Designing a minibinder against a Sphingomonadales copper-binding protein

The starting design is a helical minibinder of 67 residues, modelled with its fourth helix lying across strands and loops of a copper-binding protein from Sphingomonadales. All structures and outcomes here are predictions, with no affinity measurements behind them.

Target: MKKTLMIATLMAVPLTLSACGKKTEQPAPVATQAMDKQAMDAMAAPAAPKTGSGEGKVVSVNASTGAITIEHGPIQQIDWPAMTMGFTAKPELLKGIAAGDKVAFEIKGSGENYEVTSIRKE

Starting design: SLESFFSAAKGPNAELFRKNGKKALKEIRKAKSKEEAKERIVAFVRKQGLPSQLVPLYLEMVREIEQ

Backbone model:
């Protein structure tokens, strides 16, 4: 049974001569546009920074550039699985960190860009 | 739409993200759970030799297309 059928019976009123009758009010058949762009543009919204903490093993580090790659376990706060990823960090945080080290760290970022904001050897 | 999601990506690997988007979607849709989808993304990015920084972008895509 299609809901649109109900509307058709109402429109046989061309000249208004049969304006009487219990009108079955077609309730606002408004298919509310529930969403549409909200989800889309929000998905691409800039700067919804995420933070998390994790542990892992340093794969490589370049303290001059602030680059560090870590093979880390899950980061639960942001629903990341275990993986190996490159991060940026302020060079002073990387002082004393070397490939092979086990580390605990915190990150912040969004999109492709995540920065290590805290790191220590374990 | 997914096209707007891909178009909004910025950053040094945005083109790679967009170029591989359909393949990534195929991997995600094979998954039977959100956890499997995340693991498939990690594996996809690694096997394709793509920058690991794309993983967070594809993870955001999974979150948005969770039905």
């Amino acid at each position: 049974m299609k809901k649109t059928l109900m509307i058709a019976t109402l429109m046989a009123v061309p000249l208004t001569l049969s304006a009487c009758g219990k009108k079955t009010e077609q309730p606002a058949p408004v298919a509310t546009q529930a969403m549409d762009k909200q989800a889309m543009d929000a998905m691409a919204a800039p700067a919804a920074p995420k933070t998390g903490s994790g542990e892992g093993k340093v794969v490589s580090v370049n303290a001059s550039t602030g680059a560090i790659t870590i093979e880390h376990g899950p980061i639960q706060q942001i629903d990341w699985p275990a993986m190996t990823m490159g991060f940026t960090a302020k060079p002073e945080l990387l002082k004393g960190i070397a490939a092979g080290d086990k580390v605990a760290f915190e990150i912040k970022g969004s999109g492709e860009n995540y920065e290590v904001t805290s790191i220590r050897k374990e | 739409s997914l096209e707007s999601f891909f178009s909004a990506a910025k950053g040094p690997n945005a083109e790679l993200f967009r170029k591989n988007g359909k393949k990534a979607l195929k991997e995600i849709r094979k998954a039977k759970s959100k956890e499997e989808a995340k693991e498939r993304i990690v594996a996809f990015v690694r096997k394709q030799g793509l920058p690991s920084q794309l993983v967070p972008l594809y993870l955001e895509m999974v979150r948005e297309i969770e039905q």

On helix 4, binder Val55, Pro56 and Leu59 cover a hydrophobic patch of target Trp80, Met83, Met85 and Tyr114. Binder Ser52 and Gln53 hydrogen-bond to the backbone of target Gly86, and binder Asn13 to target Glu112. Salt bridges join binder Lys34 to target Asp79 and binder Glu60 to target Lys50. Each variant makes replacements in the best binder so far, called the baseline, and is compared with it.

What happens with p.Ser4Asn and p.Gln53Ser?

Predicted binding is essentially unchanged, so the baseline stays. Binder Ser53 gives up glutamine's hydrogen bond to target Gly86 but makes one to target Glu112, which may compensate. Position 4 has no lasting contact either way.

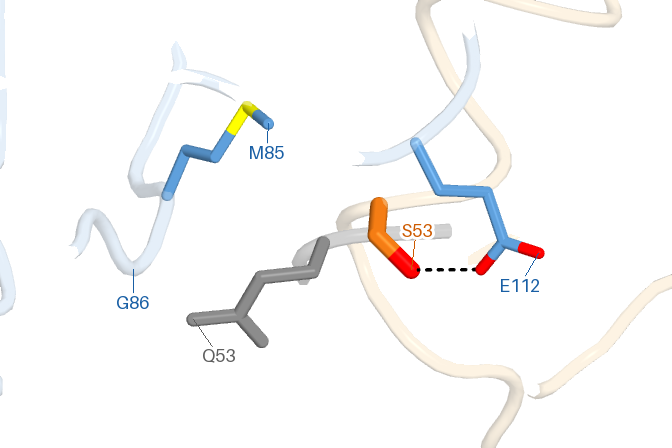
The p.Gln53Ser replacement, old side chain gray and new orange, with target Met85, Gly86 and Glu112 in blue. Each close-up shows one of several predicted models, with close polar atoms joined by dashes; a bond that most other predictions lack is treated as absent in the text.

How do p.Ser52Gln and p.Leu59Val fare?

The variant ranks worse. Binder Gln52 bonds to the backbone of target Thr84, leaving target Met85 and Gly86, while the shorter Val59 meets target Asp79 instead of Trp80. Binder Gln53 also loses its backbone partner. Poorer coverage of the hydrophobic patch is a plausible cause.

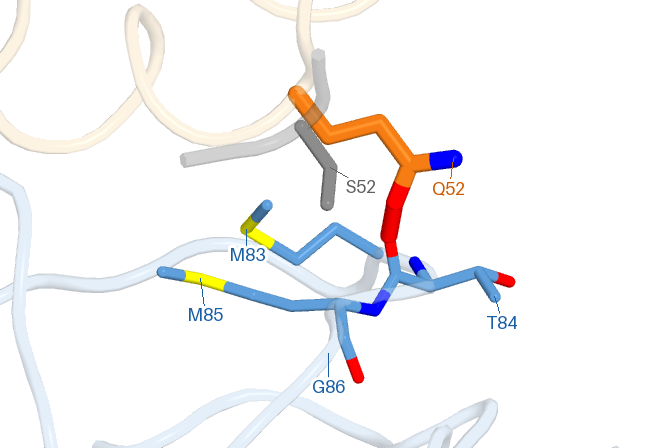
The p.Ser52Gln site with target Met83, Thr84, Met85 and Gly86.

What about p.Ala14Thr, p.Ser52Leu and p.Gln53Leu?

Predicted affinity falls sharply, and no reliable complex emerges. Leucine side chains cannot hydrogen-bond, so removing both polar groups facing target Gly86 may be costly, though the replacement at 14 could contribute.

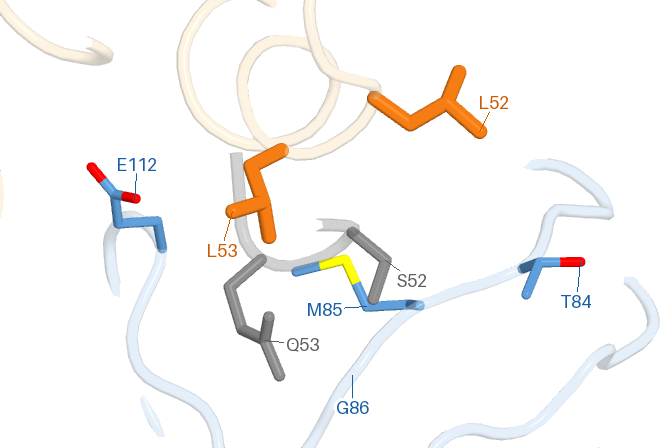
The p.Gln53Leu and p.Ser52Leu sites with target Thr84, Met85, Gly86 and Glu112.

What do two tryptophans, p.Val55Trp and p.Glu60Trp, do?

They are predicted to be severely damaging, leaving the binder's placement uncertain. A bulky ring may not fit where valine rests against target Met83, and tryptophan cannot reproduce the salt bridge to target Lys50.

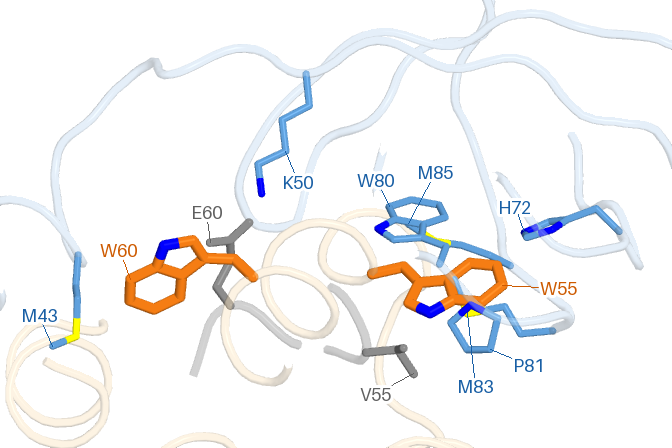
The p.Val55Trp and p.Glu60Trp replacements on the earlier pose, with target residues including Lys50, Trp80 and Met83.

How does p.Pro12His with p.Ile65Leu compare?

It ranks better and becomes the baseline. Where proline only grazes target Glu112, binder His12 makes a backbone hydrogen bond to it, although binder Asn13 loses its packing there. Proline lacks a backbone NH, which could explain the gain, but a contribution from binder Leu65, outside the interface, cannot be excluded.

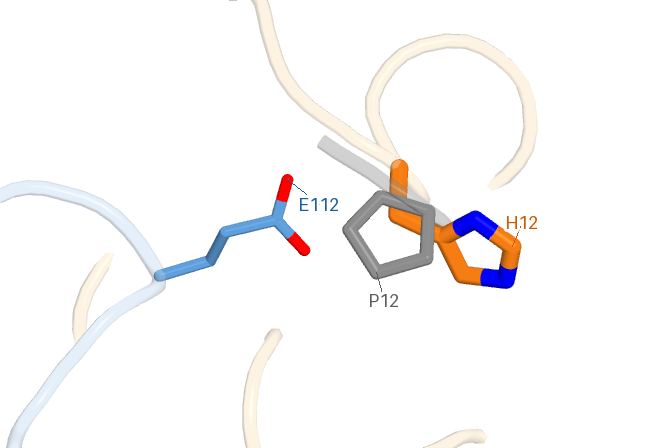
The p.Pro12His site with target Glu112.

What follows from p.Ser1Tyr, p.Phe5Arg and p.Glu64Leu?

Predicted binding is reduced. None of these positions holds the target before or after, yet the binder moves, and its His12 and Asn13 lose their backbone bonds to target Glu112. A charge in place of phenylalanine may disturb the binder's own packing.

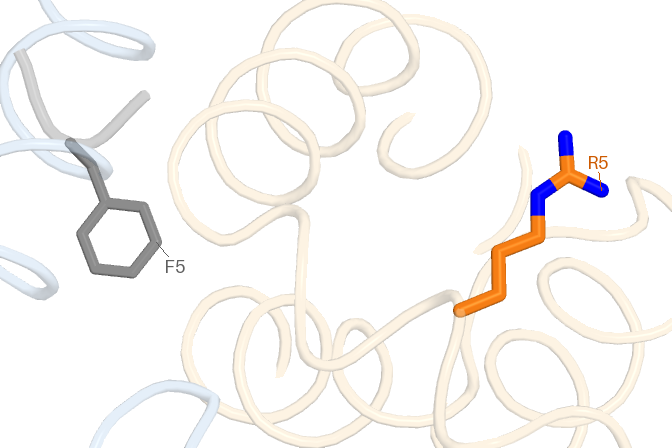
The p.Phe5Arg site, with the old binder laid onto the new pose.

Where do p.Lys34Ala, p.Val55Ala and p.Leu57Tyr lead?

This variant ranks far worse and cannot be placed with confidence. The alanines remove the charge paired with target Asp79 and trim the side chain covering target Met83, while tyrosine may crowd target Gly111 and Glu112. Any of these could be responsible.

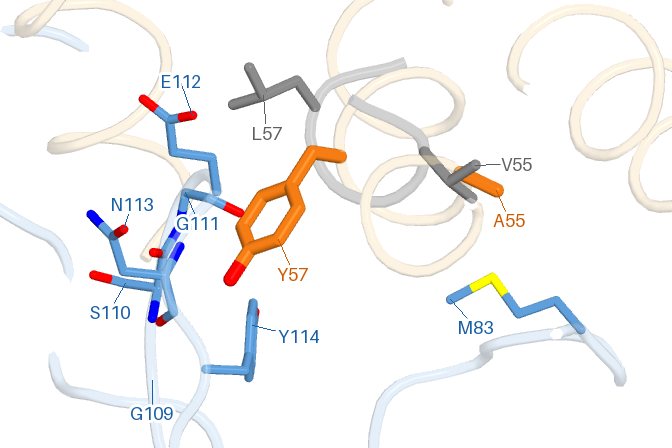
The p.Leu57Tyr and p.Val55Ala replacements on the earlier pose, with target residues including Met83, Gly111 and Glu112.

What is the effect of p.Ala8Phe with p.Glu64Ala?

Predicted affinity rises, and both enter the baseline. Binder Phe8 has no lasting target contact, but the pose changes so that binder Met61 lies against target Met43, which binder Ala64 also brushes. This hydrophobic contact may outweigh the loss of the backbone bonds from binder His12 and Asn13 to target Glu112.

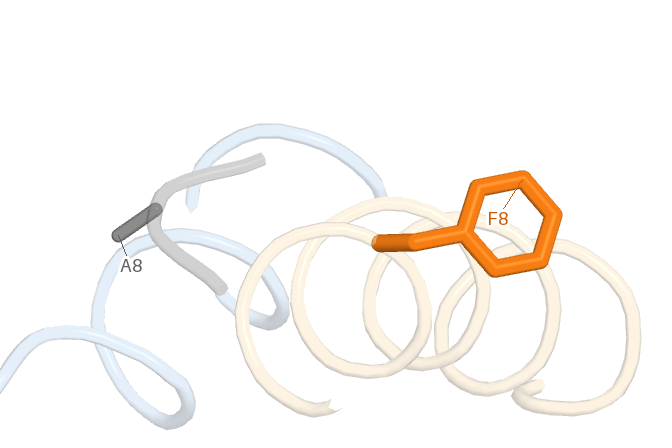
The p.Ala8Phe site, with the old binder laid onto the new pose.

How do p.Lys22Arg, p.Lys38Asn and p.Met61Val perform?

They underperform badly in silico. Binder Lys38's salt bridge to target Asp79 and Met61's contact with target Met43 vanish, and none of the new residues engages the target. As the binder shifts, its Ser52 leaves target Met85 and Gly86, and its Pro56 leaves target Tyr114.

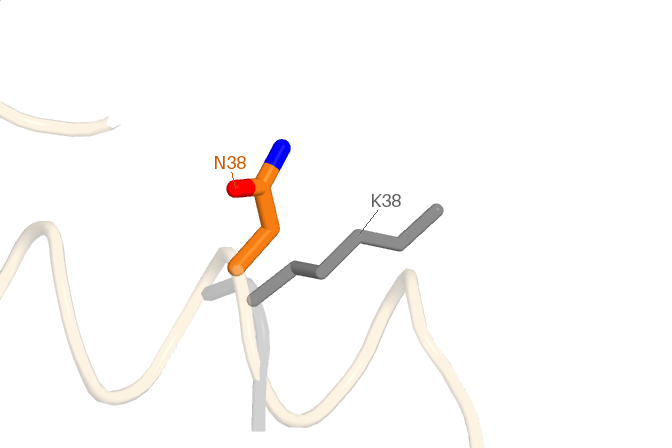
The p.Lys38Asn site, with the old binder laid onto the new pose.

What comes of p.Asn13Asp and p.Leu57Gln?

Predicted binding is greatly reduced. Binder Asp13 puts a negative charge beside target Glu112, where asparagine offers a hydrogen bond, so repulsion is a likely factor. Binder Gln57 keeps leucine's neighbours but is more polar, and binder Ser52 loses its bond to target Gly86.

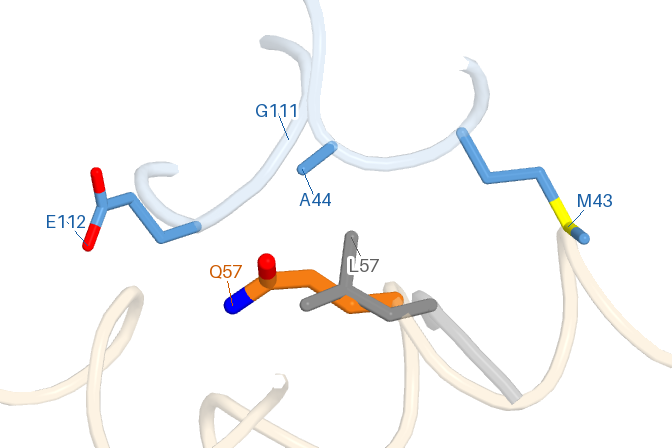
The p.Leu57Gln site with target Met43, Ala44, Gly111 and Glu112.

What if p.Lys38Asn and p.Met61Val come with p.Ala43Glu?

The combination is predicted to be advantageous, and all three join the baseline. Binder Asn38 trades the salt bridge for a hydrogen bond to the backbone of target Asp79 and, with binder Val42, rests on target Pro81. Binder Val61 only skims target Ala39, and binder Glu43 has no steady partner. The earlier variant sharing two of these replacements differs only at 22 and 43, so their effect appears to depend on context.

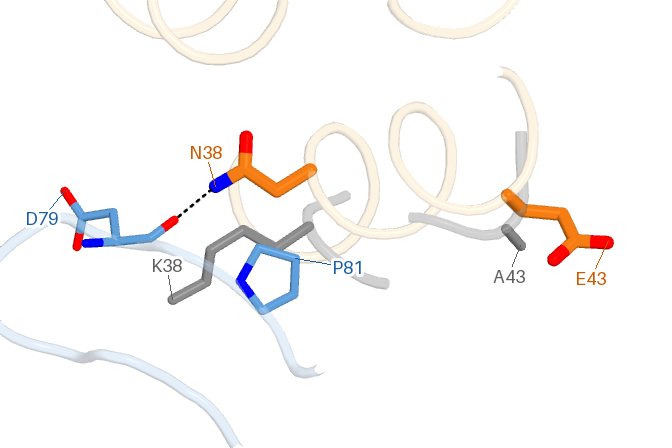
The p.Lys38Asn and p.Ala43Glu sites with target Asp79 and Pro81.

How does the binder respond to p.Lys22Thr, p.Ala37Tyr and p.Glu60Val?

Predicted affinity falls steeply, with no dependable pose. Valine cannot pair with target Lys50 as glutamate does. Positions 22 and 37 lack steady target contacts in the baseline but might affect the fold.

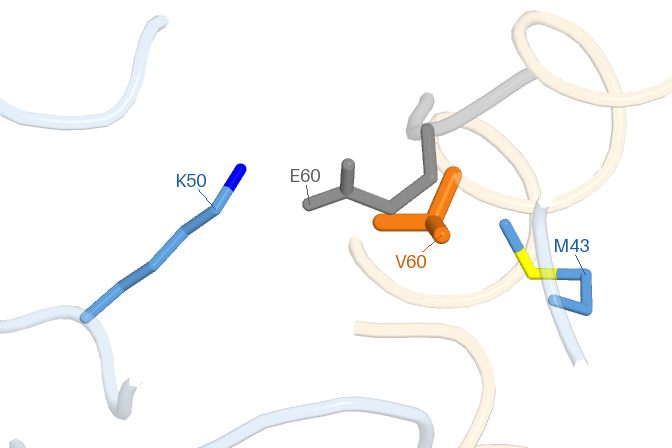
The p.Glu60Val replacement on the earlier pose, with target Met43 and Lys50.

What about p.Phe8Tyr, p.Arg29Gly and p.Glu60Lys?

The variant ranks worse. Reversing the charge at 60 breaks the bridge to target Lys50, and the lysine turns to the backbone of target Met43. Binder Tyr8 loses the contact that Phe8 by now makes with that methionine, and glycine may loosen helix 2. A new bridge from binder Arg18 to target Asp41 apparently does not compensate.

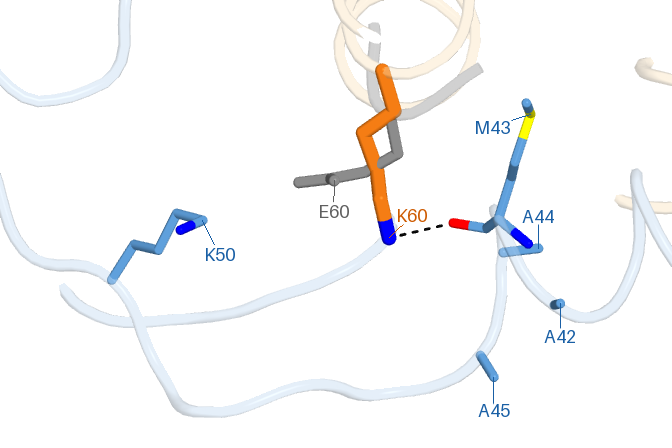
The p.Glu60Lys site with target residues including Met43 and Lys50.

What do p.Ser4Tyr and p.Ala37Met bring?

They bring a large fall in predicted affinity. The binder shifts, but neither position has a lasting target contact before or after, so the contacts do not explain this result.

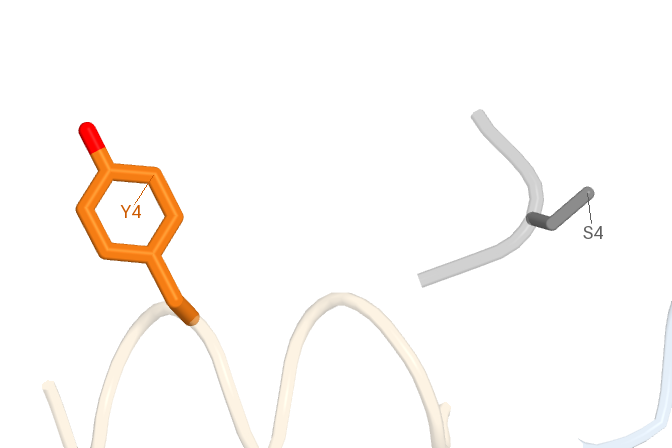
The p.Ser4Tyr site, with the old binder laid onto the new pose.

How does p.Val42Leu with p.Ser52Ile compare?

It underperforms in silico. Binder Leu42 keeps valine's partners, while binder Ile52 touches target Met83 and Met85 without serine's bond to Gly86. Binder Asn38, Gln53 and Pro56 also lose contacts, suggesting that the added bulk unsettles the wider interface.

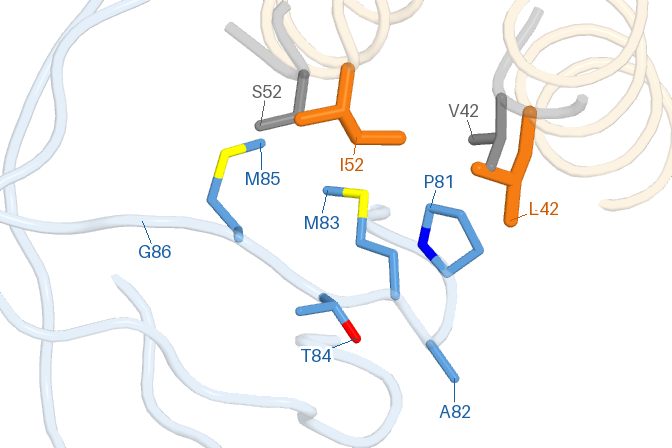
The p.Ser52Ile and p.Val42Leu sites with target Pro81 through Gly86.

What happens with p.Lys32Ser and p.Glu66Gln?

The pair is predicted to be tolerated, ranking about level, and is not kept. Neither position grips the target. The pose moves and binder Ser52 loses its bond to target Gly86 at no evident cost.

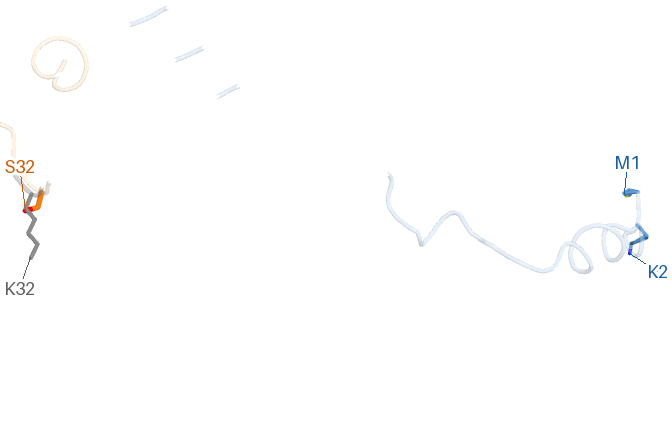
The p.Lys32Ser site with target Met1 and Lys2.

How do p.Phe8Ile and p.Ser52Met fare?

Predicted binding is about unchanged, and the baseline stands. Binder Met52 leaves target Met85 and Gly86 for Met83. Binder Ile8 loses target Met43, but binder Val61 picks it up. These exchanges may roughly balance.

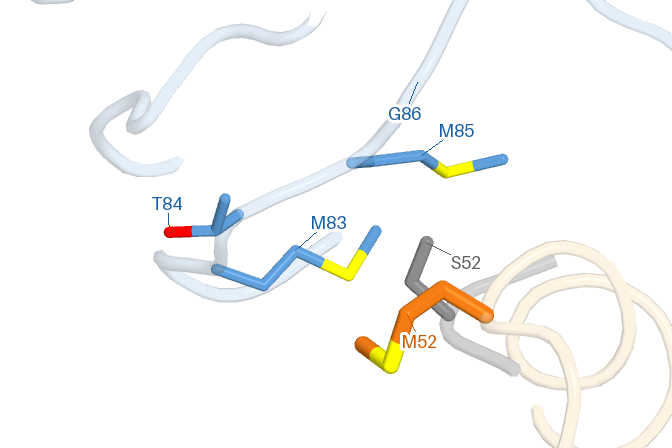
The p.Ser52Met site with target Met83, Thr84, Met85 and Gly86.

What is the effect of p.Phe5Leu and p.Lys22Leu?

The variant ranks far worse, and its binding mode is unresolved. Binder Phe5 only grazes target Met43 and Ala44, and binder Lys22 has no steady partner, so the cause may lie in the binder's own helix packing.

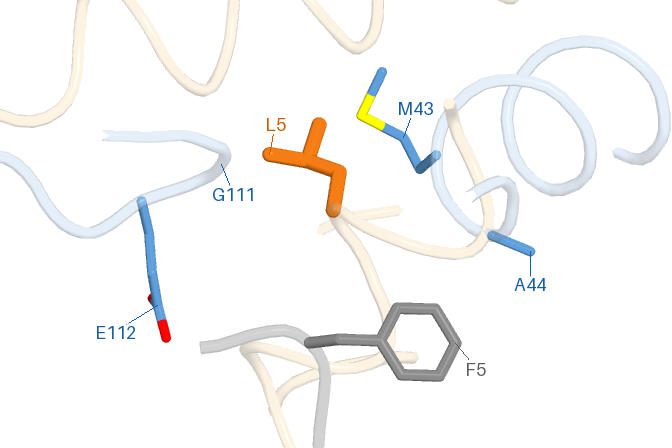
The p.Phe5Leu replacement on the earlier pose, with target Met43, Ala44, Gly111 and Glu112.

The best design overall carries p.Ala8Phe, p.Pro12His, p.Lys38Asn, p.Ala43Glu, p.Met61Val, p.Glu64Ala and p.Ile65Leu. It ranks far better than the start, and its interface is predicted with confidence.

Final design: SLESFFSFAKGHNAELFRKNGKKALKEIRKAKSKEEANERIVEFVRKQGLPSQLVPLYLEVVRALEQ

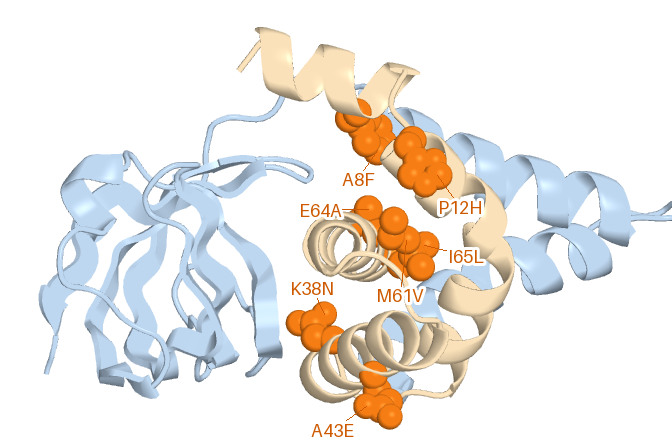
The final complex, target pale blue and binder pale orange, with side chains that differ from the start as orange spheres.

What does this target want from a binder?

The predictions favor moderately sized hydrophobic side chains on helix 4: Val55, Pro56 and Leu59 over target Trp80, Met83, Met85 and Tyr114, and Leu57 against target Gly111 and Glu112. Around them, binder Val42 covers target Pro81 and Met83, binder Phe8 and Phe17 meet target Met43, and binder Leu25 meets target Met35.

At the rim they favor complementary polar groups: Glu60 for target Lys50, Lys34 and Asn38 for target Asp79, and neutral Asn13 for target Glu112. Binder Ser52 and Gln53 suit the backbone of target Gly86, although either bond can be lost without a drop in rank.

The predictions argue against removing the acid at 60, placing an acid beside target Glu112, greatly resizing Val55 or replacing Leu57. They also suggest caution at binder Phe5, Lys22 and Ala37, where every variant ranks worse despite little direct contact. Because the replacements all come in groups, each preference at a single position remains an inference.